A lone tyrosine lies within the binding site on the osmotically inducible protein OsmC from the Asgard group, in a strand beside a helix rich in charged side chains. The binder is an 86-residue miniprotein. All structures and effects on binding described here come from computation rather than experiment.

Target sequence: MSDSQEEHKYDMISNWVKDKIVTIEIEGRHNIQVATPPDFWSESPKDILSPEELFVASALSCYGVSLHGVAKRFHAEFKDFHLSASGTLKQGEYGWEFAQITIKAKIVVETKKDQKRMVKAAERAHRYCLVANSMKCPIHLDYEVVIG

Starting binder: GKVVTEITDENGNRIRFSLSVSPSDDLAEDVRDAAKFAVAIVRGTDDEETPEAKEIAAIVARALVKEGAPAVIFYLLGHRIRVYLQ

The predicted pose of the binder on its target:
Amino acid sequence: MSDSQEEHKYDMISNWVKDKIVTIEIEGRHNIQVATPPDFWSESPKDILSPEELFVASALSCYGVSLHGVAKRFHAEFKDFHLSASGTLKQGEYGWEFAQITIKAKIVVETKKDQKRMVKAAERAHRYCLVANSMKCPIHLDYEVVIG
Amino acid sequence: GKVVTEITDENGNRIRFSLSVSPSDDLAEDVRDAAKFAVAIVRGTDDEETPEAKEIAAIVARALVKEGAPAVIFYLLGHRIRVYLQ
């Protein structure tokens, strides 16, 4: 029986700027500002990301960076891929929460063989996306593989 | 055209995958492959060539390609699987 507990830590700090705006500061990275979105603060600055957008972006970006690596492992060649995502809020028992996130992918391949392999690789990339797997809300994945 | 497969689990998670097809493709083979992959996903296995997967794939392909059904829906381990041509 192994009791090894390998952990990886992601440390960051936040400082208040003004109103409903804070920073996120990670050593070695450019600082970003984050604000309550317009849906919940009518005076929200138009050019500052919200926590809600960061939440959806984390799921989307996790899928995107995983797709290339898994495709390589499956020997699945692709010419390009295009990703998008949306997240929907709902009123829950204790306030607003995400109802779901939908990730969409269009994957362009050259051959039928690549298409067959990429269909499988795209599912596996989703299955092992740790960020999405850590979320409470349902995650929908809609992808198509086209020869072009 | 496209072969579209949708898998929805009991918790509401959904995977929908599709592949474009051309007149030169073997459409029945593409449909069988999609159905076998869906069964493997639901069964949590990499083996797409189990007797169960092959039997289901044959039924789905016959219904969609030979008989012209608009869709085939089946349930496996609480998952709803829908396969159709678009």

The binder's second strand pairs with the target strand through backbone hydrogen bonds to Leu141, Tyr143 and Val145, while its first helix lies against the target helix. Each variant is compared with the template, the best design so far. Mutated positions always belong to the binder.

## Asp33→Phe

Consider Asp33→Phe, which is predicted to improve binding. Asp33, in the first helix, forms a salt bridge with target Lys116, whereas phenylalanine packs against Lys116, Val119 and Lys120. The valine and the hydrocarbon stems of the lysines probably offer the ring a nonpolar bed worth more than an exposed ion pair. Elsewhere, binder Asn13 gains contact with target Pro138, and binder Arg14 loses its salt bridge to Asp142. This variant becomes the template.

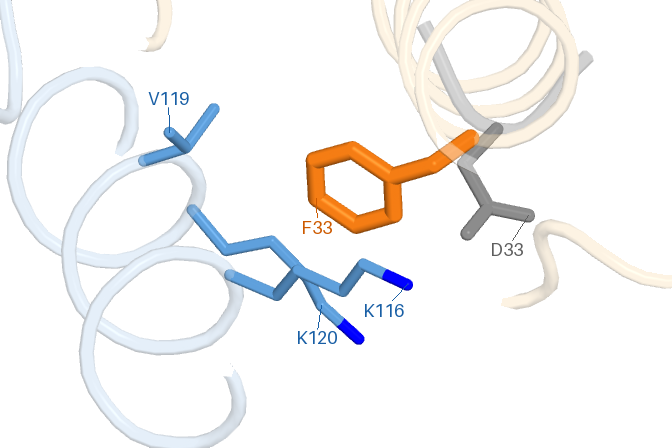
Asp33→Phe beside Lys116, Val119 and Lys120, with the old side chain gray, the new one orange and target residues blue. Dashes in these pictures mark polar contacts in a single prediction; a bond that most other predictions lack is treated as absent in the text.

## Phe33→Tyr

Phe33→Tyr is likely to be detrimental to binding. Tyrosine touches the same three target residues and adds a hydrogen bond to the Lys116 backbone. That bond may not repay the cost of stripping water from the hydroxyl, and phenylalanine stays.

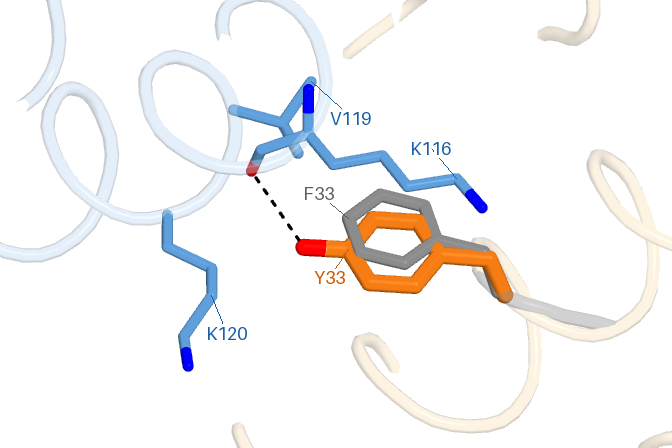
Phe33→Tyr with target Lys116, Val119 and Lys120.

## Ile41→Glu

For Ile41→Glu, predicted affinity is far lower. Ile41, further along the helix, packs against target Glu123. The variant yields no reliable model of the complex, so repulsion between the two glutamates is only a plausible explanation.

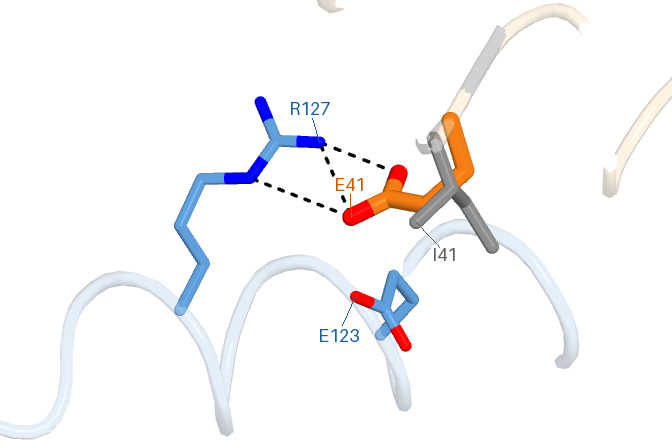
Ile41→Glu with target Glu123 and Arg127.

## Ile41→Ser

Take Ile41→Ser, which greatly worsens modelled binding. Serine hydrogen bonds to target Glu123 and Arg127 but gives up the packing of isoleucine. Even among charged neighbours, polar contacts seem a poor substitute for nonpolar bulk.

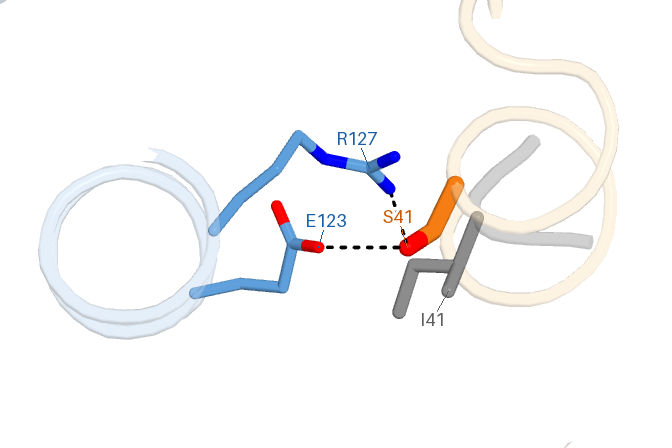
Ile41→Ser with target Glu123 and Arg127.

## Ile41→Met

Ile41→Met is likely to be neutral for binding. Methionine packs on target Glu123 as isoleucine does, suggesting that a sizeable nonpolar side chain matters more than its exact shape. The template keeps isoleucine.

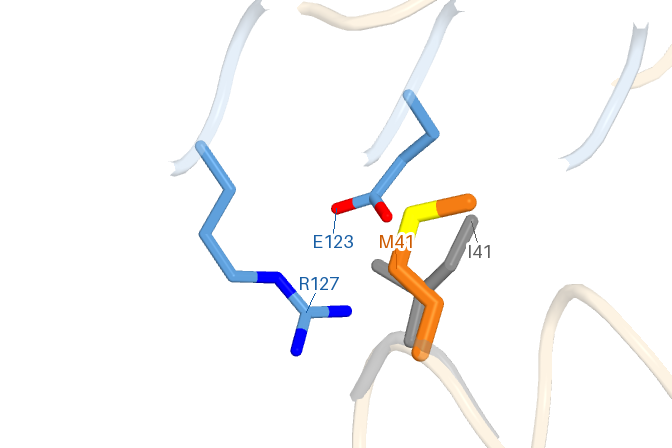
Ile41→Met with target Glu123 and Arg127.

## Asp46→Gln

The Asp46→Gln variant has a predicted affinity similar to the template's. In this loop, aspartate forms a salt bridge with target Arg124, which glutamine only grazes. The ion pair apparently adds little, perhaps because water competes for both charges. The mutation is not kept.

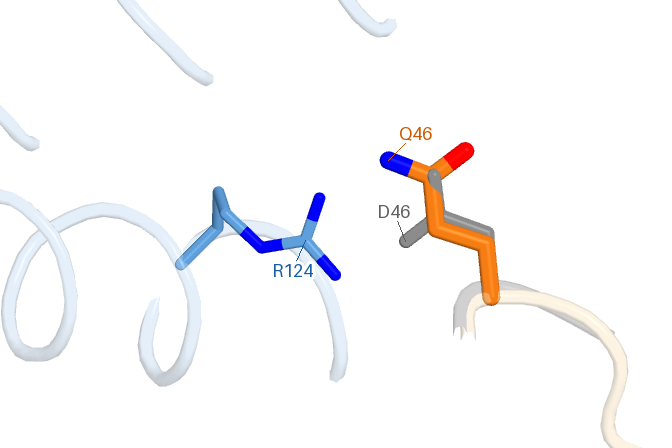
Asp46→Gln with target Arg124.

## Ile41→Thr

Consider Ile41→Thr, which weakens predicted binding. Threonine shares the branching of isoleucine and still packs on target Glu123, but is smaller and more polar. Its place between isoleucine and serine fits a preference for nonpolar surface.

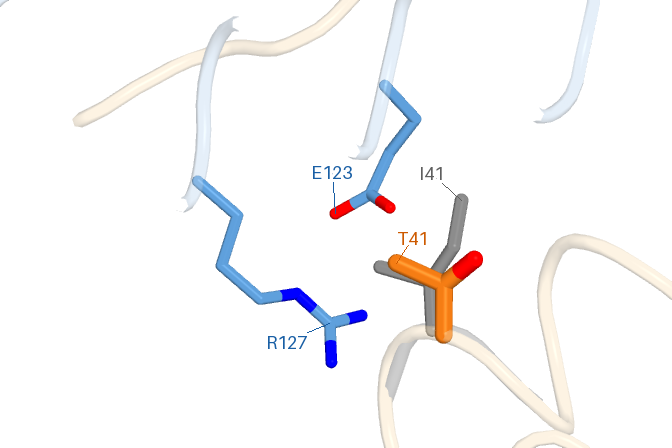
Ile41→Thr with target Glu123 and Arg127.

## Ile15→Arg

Ile15→Arg is expected to harm binding. In the template, this residue of the second strand packs on target His126 and Leu141. Arginine keeps the His126 contact and forms a salt bridge with Glu123, but no longer packs on Leu141. Binder Asp46 gains a salt bridge to Arg127, while binder Asn13 loses its hydrogen bond to the Ile139 backbone. Two new ion pairs seem not to compensate for the disturbed fit along the strand.

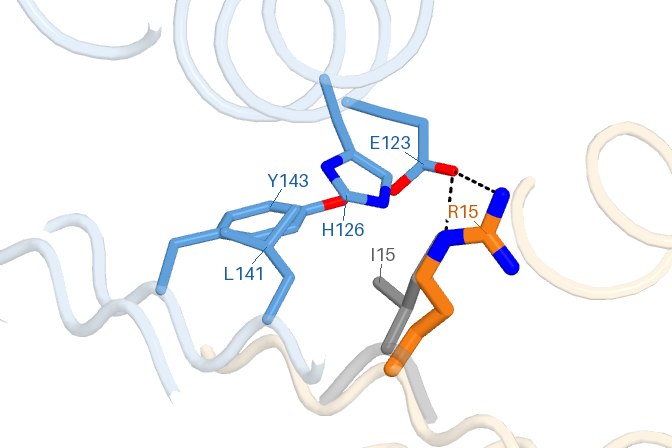
Ile15→Arg with target Glu123, His126, Leu141 and Tyr143.

## Asn13→Asp

With Asn13→Asp, computed affinity is about the same. Asn13, early in the second strand, packs on target Pro138 and hydrogen bonds to the Ile139 backbone. Aspartate retains only the packing, so that bond alone appears dispensable. The template is unchanged.

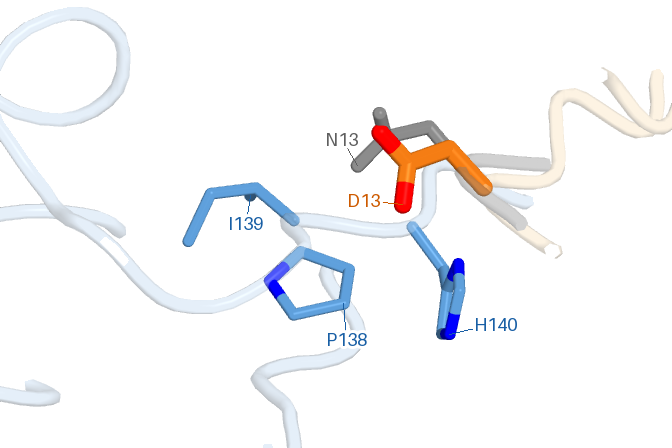
Asn13→Asp with target Pro138, Ile139 and His140.

## Arg16→Glu

Next is Arg16→Glu, which is predicted to worsen binding. The backbone hydrogen bonds to target Leu141 and Tyr143 survive, as does packing on Asp142, but the salt bridge with Asp142 gives way to two negative charges close together. Repulsion probably explains the loss, even though binder Arg14 regains its own bridge to Asp142.

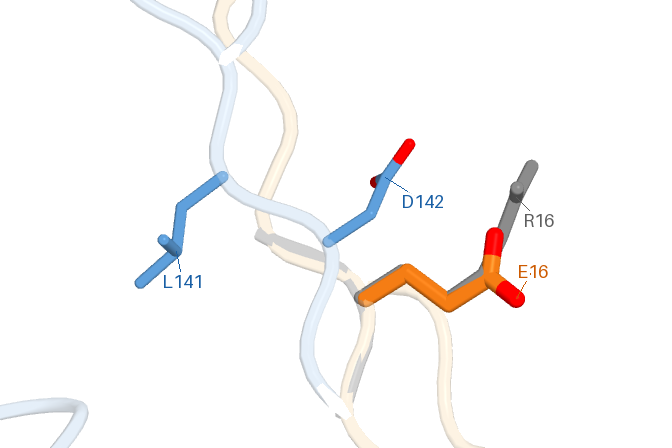
Arg16→Glu with target Leu141 and Asp142.

## Gly12→Ala

Gly12→Ala probably has little effect on binding in the model. Glycine, in the second strand, just brushes target His140, and alanine brushes both His140 and Pro138. The methyl group seems to fit without adding useful contact, and glycine remains.

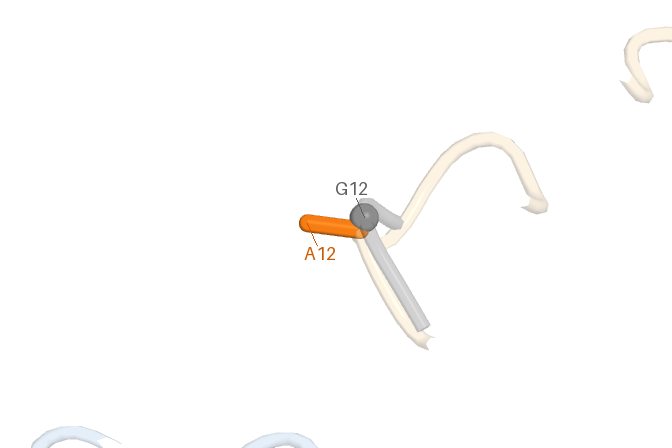
Gly12→Ala, with no target residue near enough to be drawn.

## Ile15→Gly

The Ile15→Gly variant has a much lower predicted affinity. Packing on target His126 disappears, and Leu141 is scarcely reached. Binder Asn13 also loses its bond to Ile139, and Arg14 loses its packing on His140 and its backbone bond to Leu141. Isoleucine, which favors strand conformations, probably both fills space and holds this segment in place.

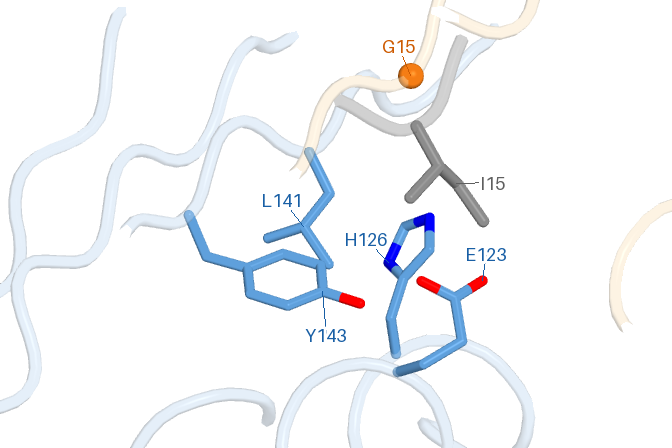
Ile15→Gly with target Glu123, His126, Leu141 and Tyr143.

## Gly12→Leu

Consider Gly12→Leu, which greatly worsens predicted binding. Glycine has almost no target contact to lose, and the variant cannot be placed on the target with confidence, so contacts do not explain the result. Since alanine is tolerated, the larger side chain may strain the binder locally.

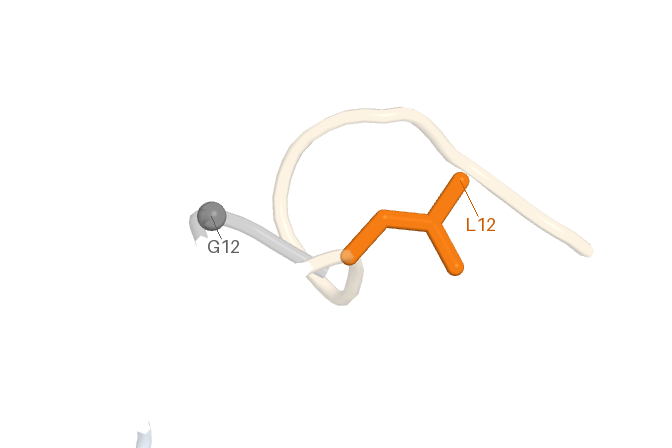
Gly12→Leu laid onto the template's pose, with no target residue near enough to be drawn.

## Asn13→Gln

Asn13→Gln is likely to benefit binding. Glutamine preserves the packing on target Pro138 and the hydrogen bond to the Ile139 backbone, and now packs on Ile139 too. Its extra methylene probably supplies reach that asparagine and aspartate lack. This variant, carrying Phe33 and Gln13, becomes the template.

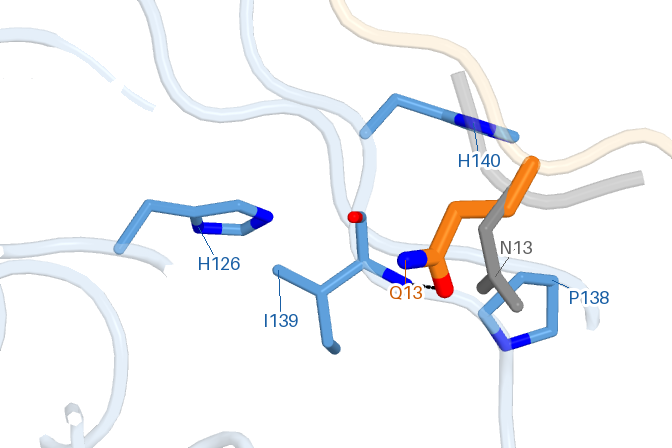
Asn13→Gln with target His126, Pro138, Ile139 and His140.

## Ile41→Glu with Gln13 present

On the new template, Ile41→Glu gives a far lower predicted affinity. This time the contacts can be read: glutamate packs on target Glu123 and forms a salt bridge with Arg127, but brings its charge close to that of Glu123. Binder Glu29 gains a bridge to Lys116, and Gln13 loses its packing on Pro138. Repulsion probably compounds the loss of nonpolar surface also seen with serine and threonine.

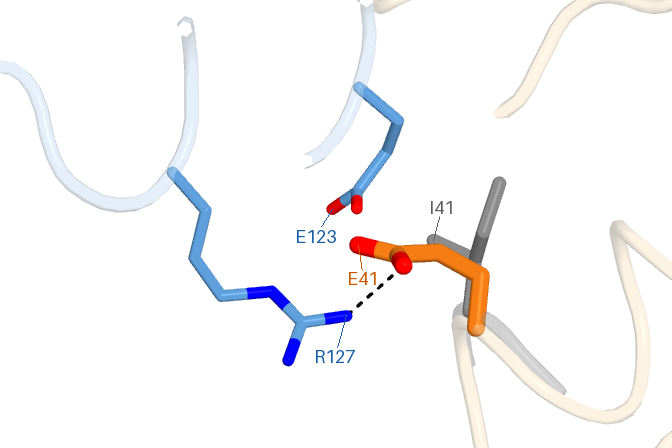
Ile41→Glu with target Glu123 and Arg127.

## Glu29→Asp

Take Glu29→Asp, which leaves modelled binding about where it was. In the template, this helix glutamate makes only faint contact with target Lys116, whereas aspartate forms a salt bridge. The bridge may add little because binder Asp30 already pairs with that lysine. Glutamate is retained.

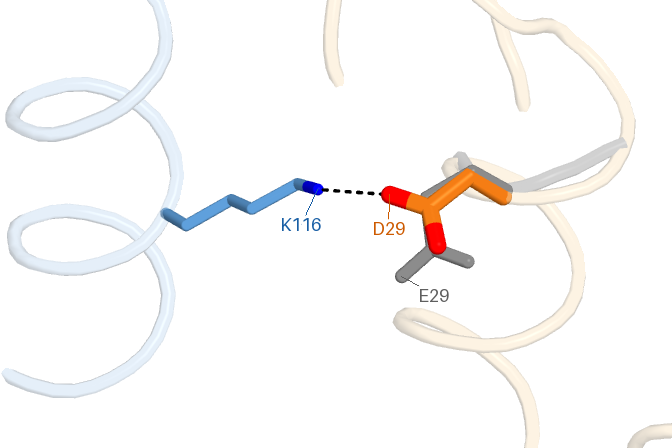
Glu29→Asp with target Lys116.

## Asp30→Tyr

Asp30→Tyr is expected to be highly detrimental to binding. Asp30, in the first helix, bridges target Lys112 and Lys116. Tyrosine finds no consistent target contact, and the binder shifts position. The paired salt bridges may help set the helix in place, although this mutation cannot separate lost charge from added bulk.

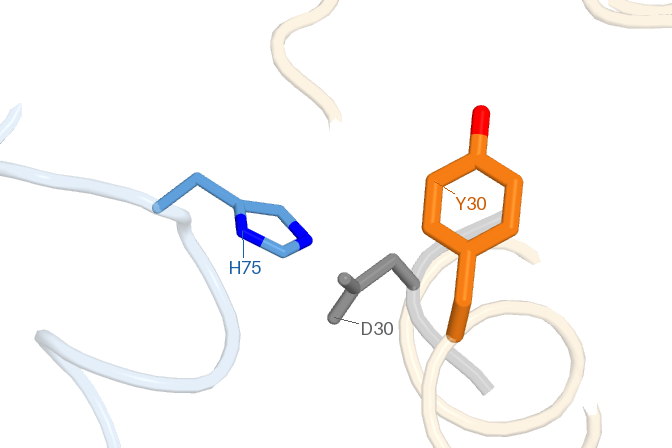
Asp30→Tyr with target His75, the template laid onto the variant's pose.

## What the target wants

The best design carries Asp33→Phe and Asn13→Gln. Its interface is modelled with confidence, and it is predicted to bind far better than the starting design.

Final binder: GKVVTEITDENGQRIRFSLSVSPSDDLAEDVRFAAKFAVAIVRGTDDEETPEAKEIAAIVARALVKEGAPAVIFYLLGHRIRVYLQ

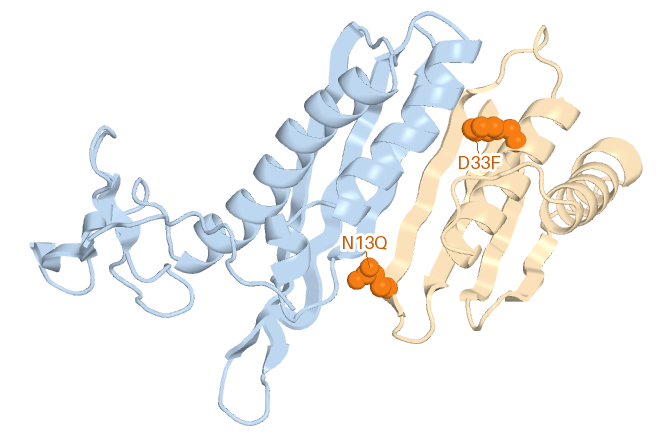
The final complex, with the target pale blue, the binder pale orange and side chains that differ from the start as orange spheres.

The predictions favor a binder that pairs a strand with target Leu141 to Val145 and covers the neighbouring helix with nonpolar side chains. On the binder strand, they favor glutamine at 13 against Pro138 and Ile139, isoleucine at 15 against His126, arginine at 16 opposite Asp142, and glycine or alanine at 12. On the binder helix, they favor phenylalanine at 33 over Lys116, Val119 and Lys120, isoleucine or methionine at 41 against Glu123, and aspartate at 30 between Lys112 and Lys116. Binder Phe17 and Phe37 also pack on Val119, but are not tested by mutation.

The models disfavor acidic residues facing target Glu123 or Asp142, small polar residues at binder position 41, glycine or arginine at 15, leucine at 12, and tyrosine at 30 or 33. Single salt bridges at 29 and 46 make little predicted difference. Although this surface is highly charged, both computed gains accompany added packing, and an extra hydrogen bond or ion pair is no guarantee of improvement.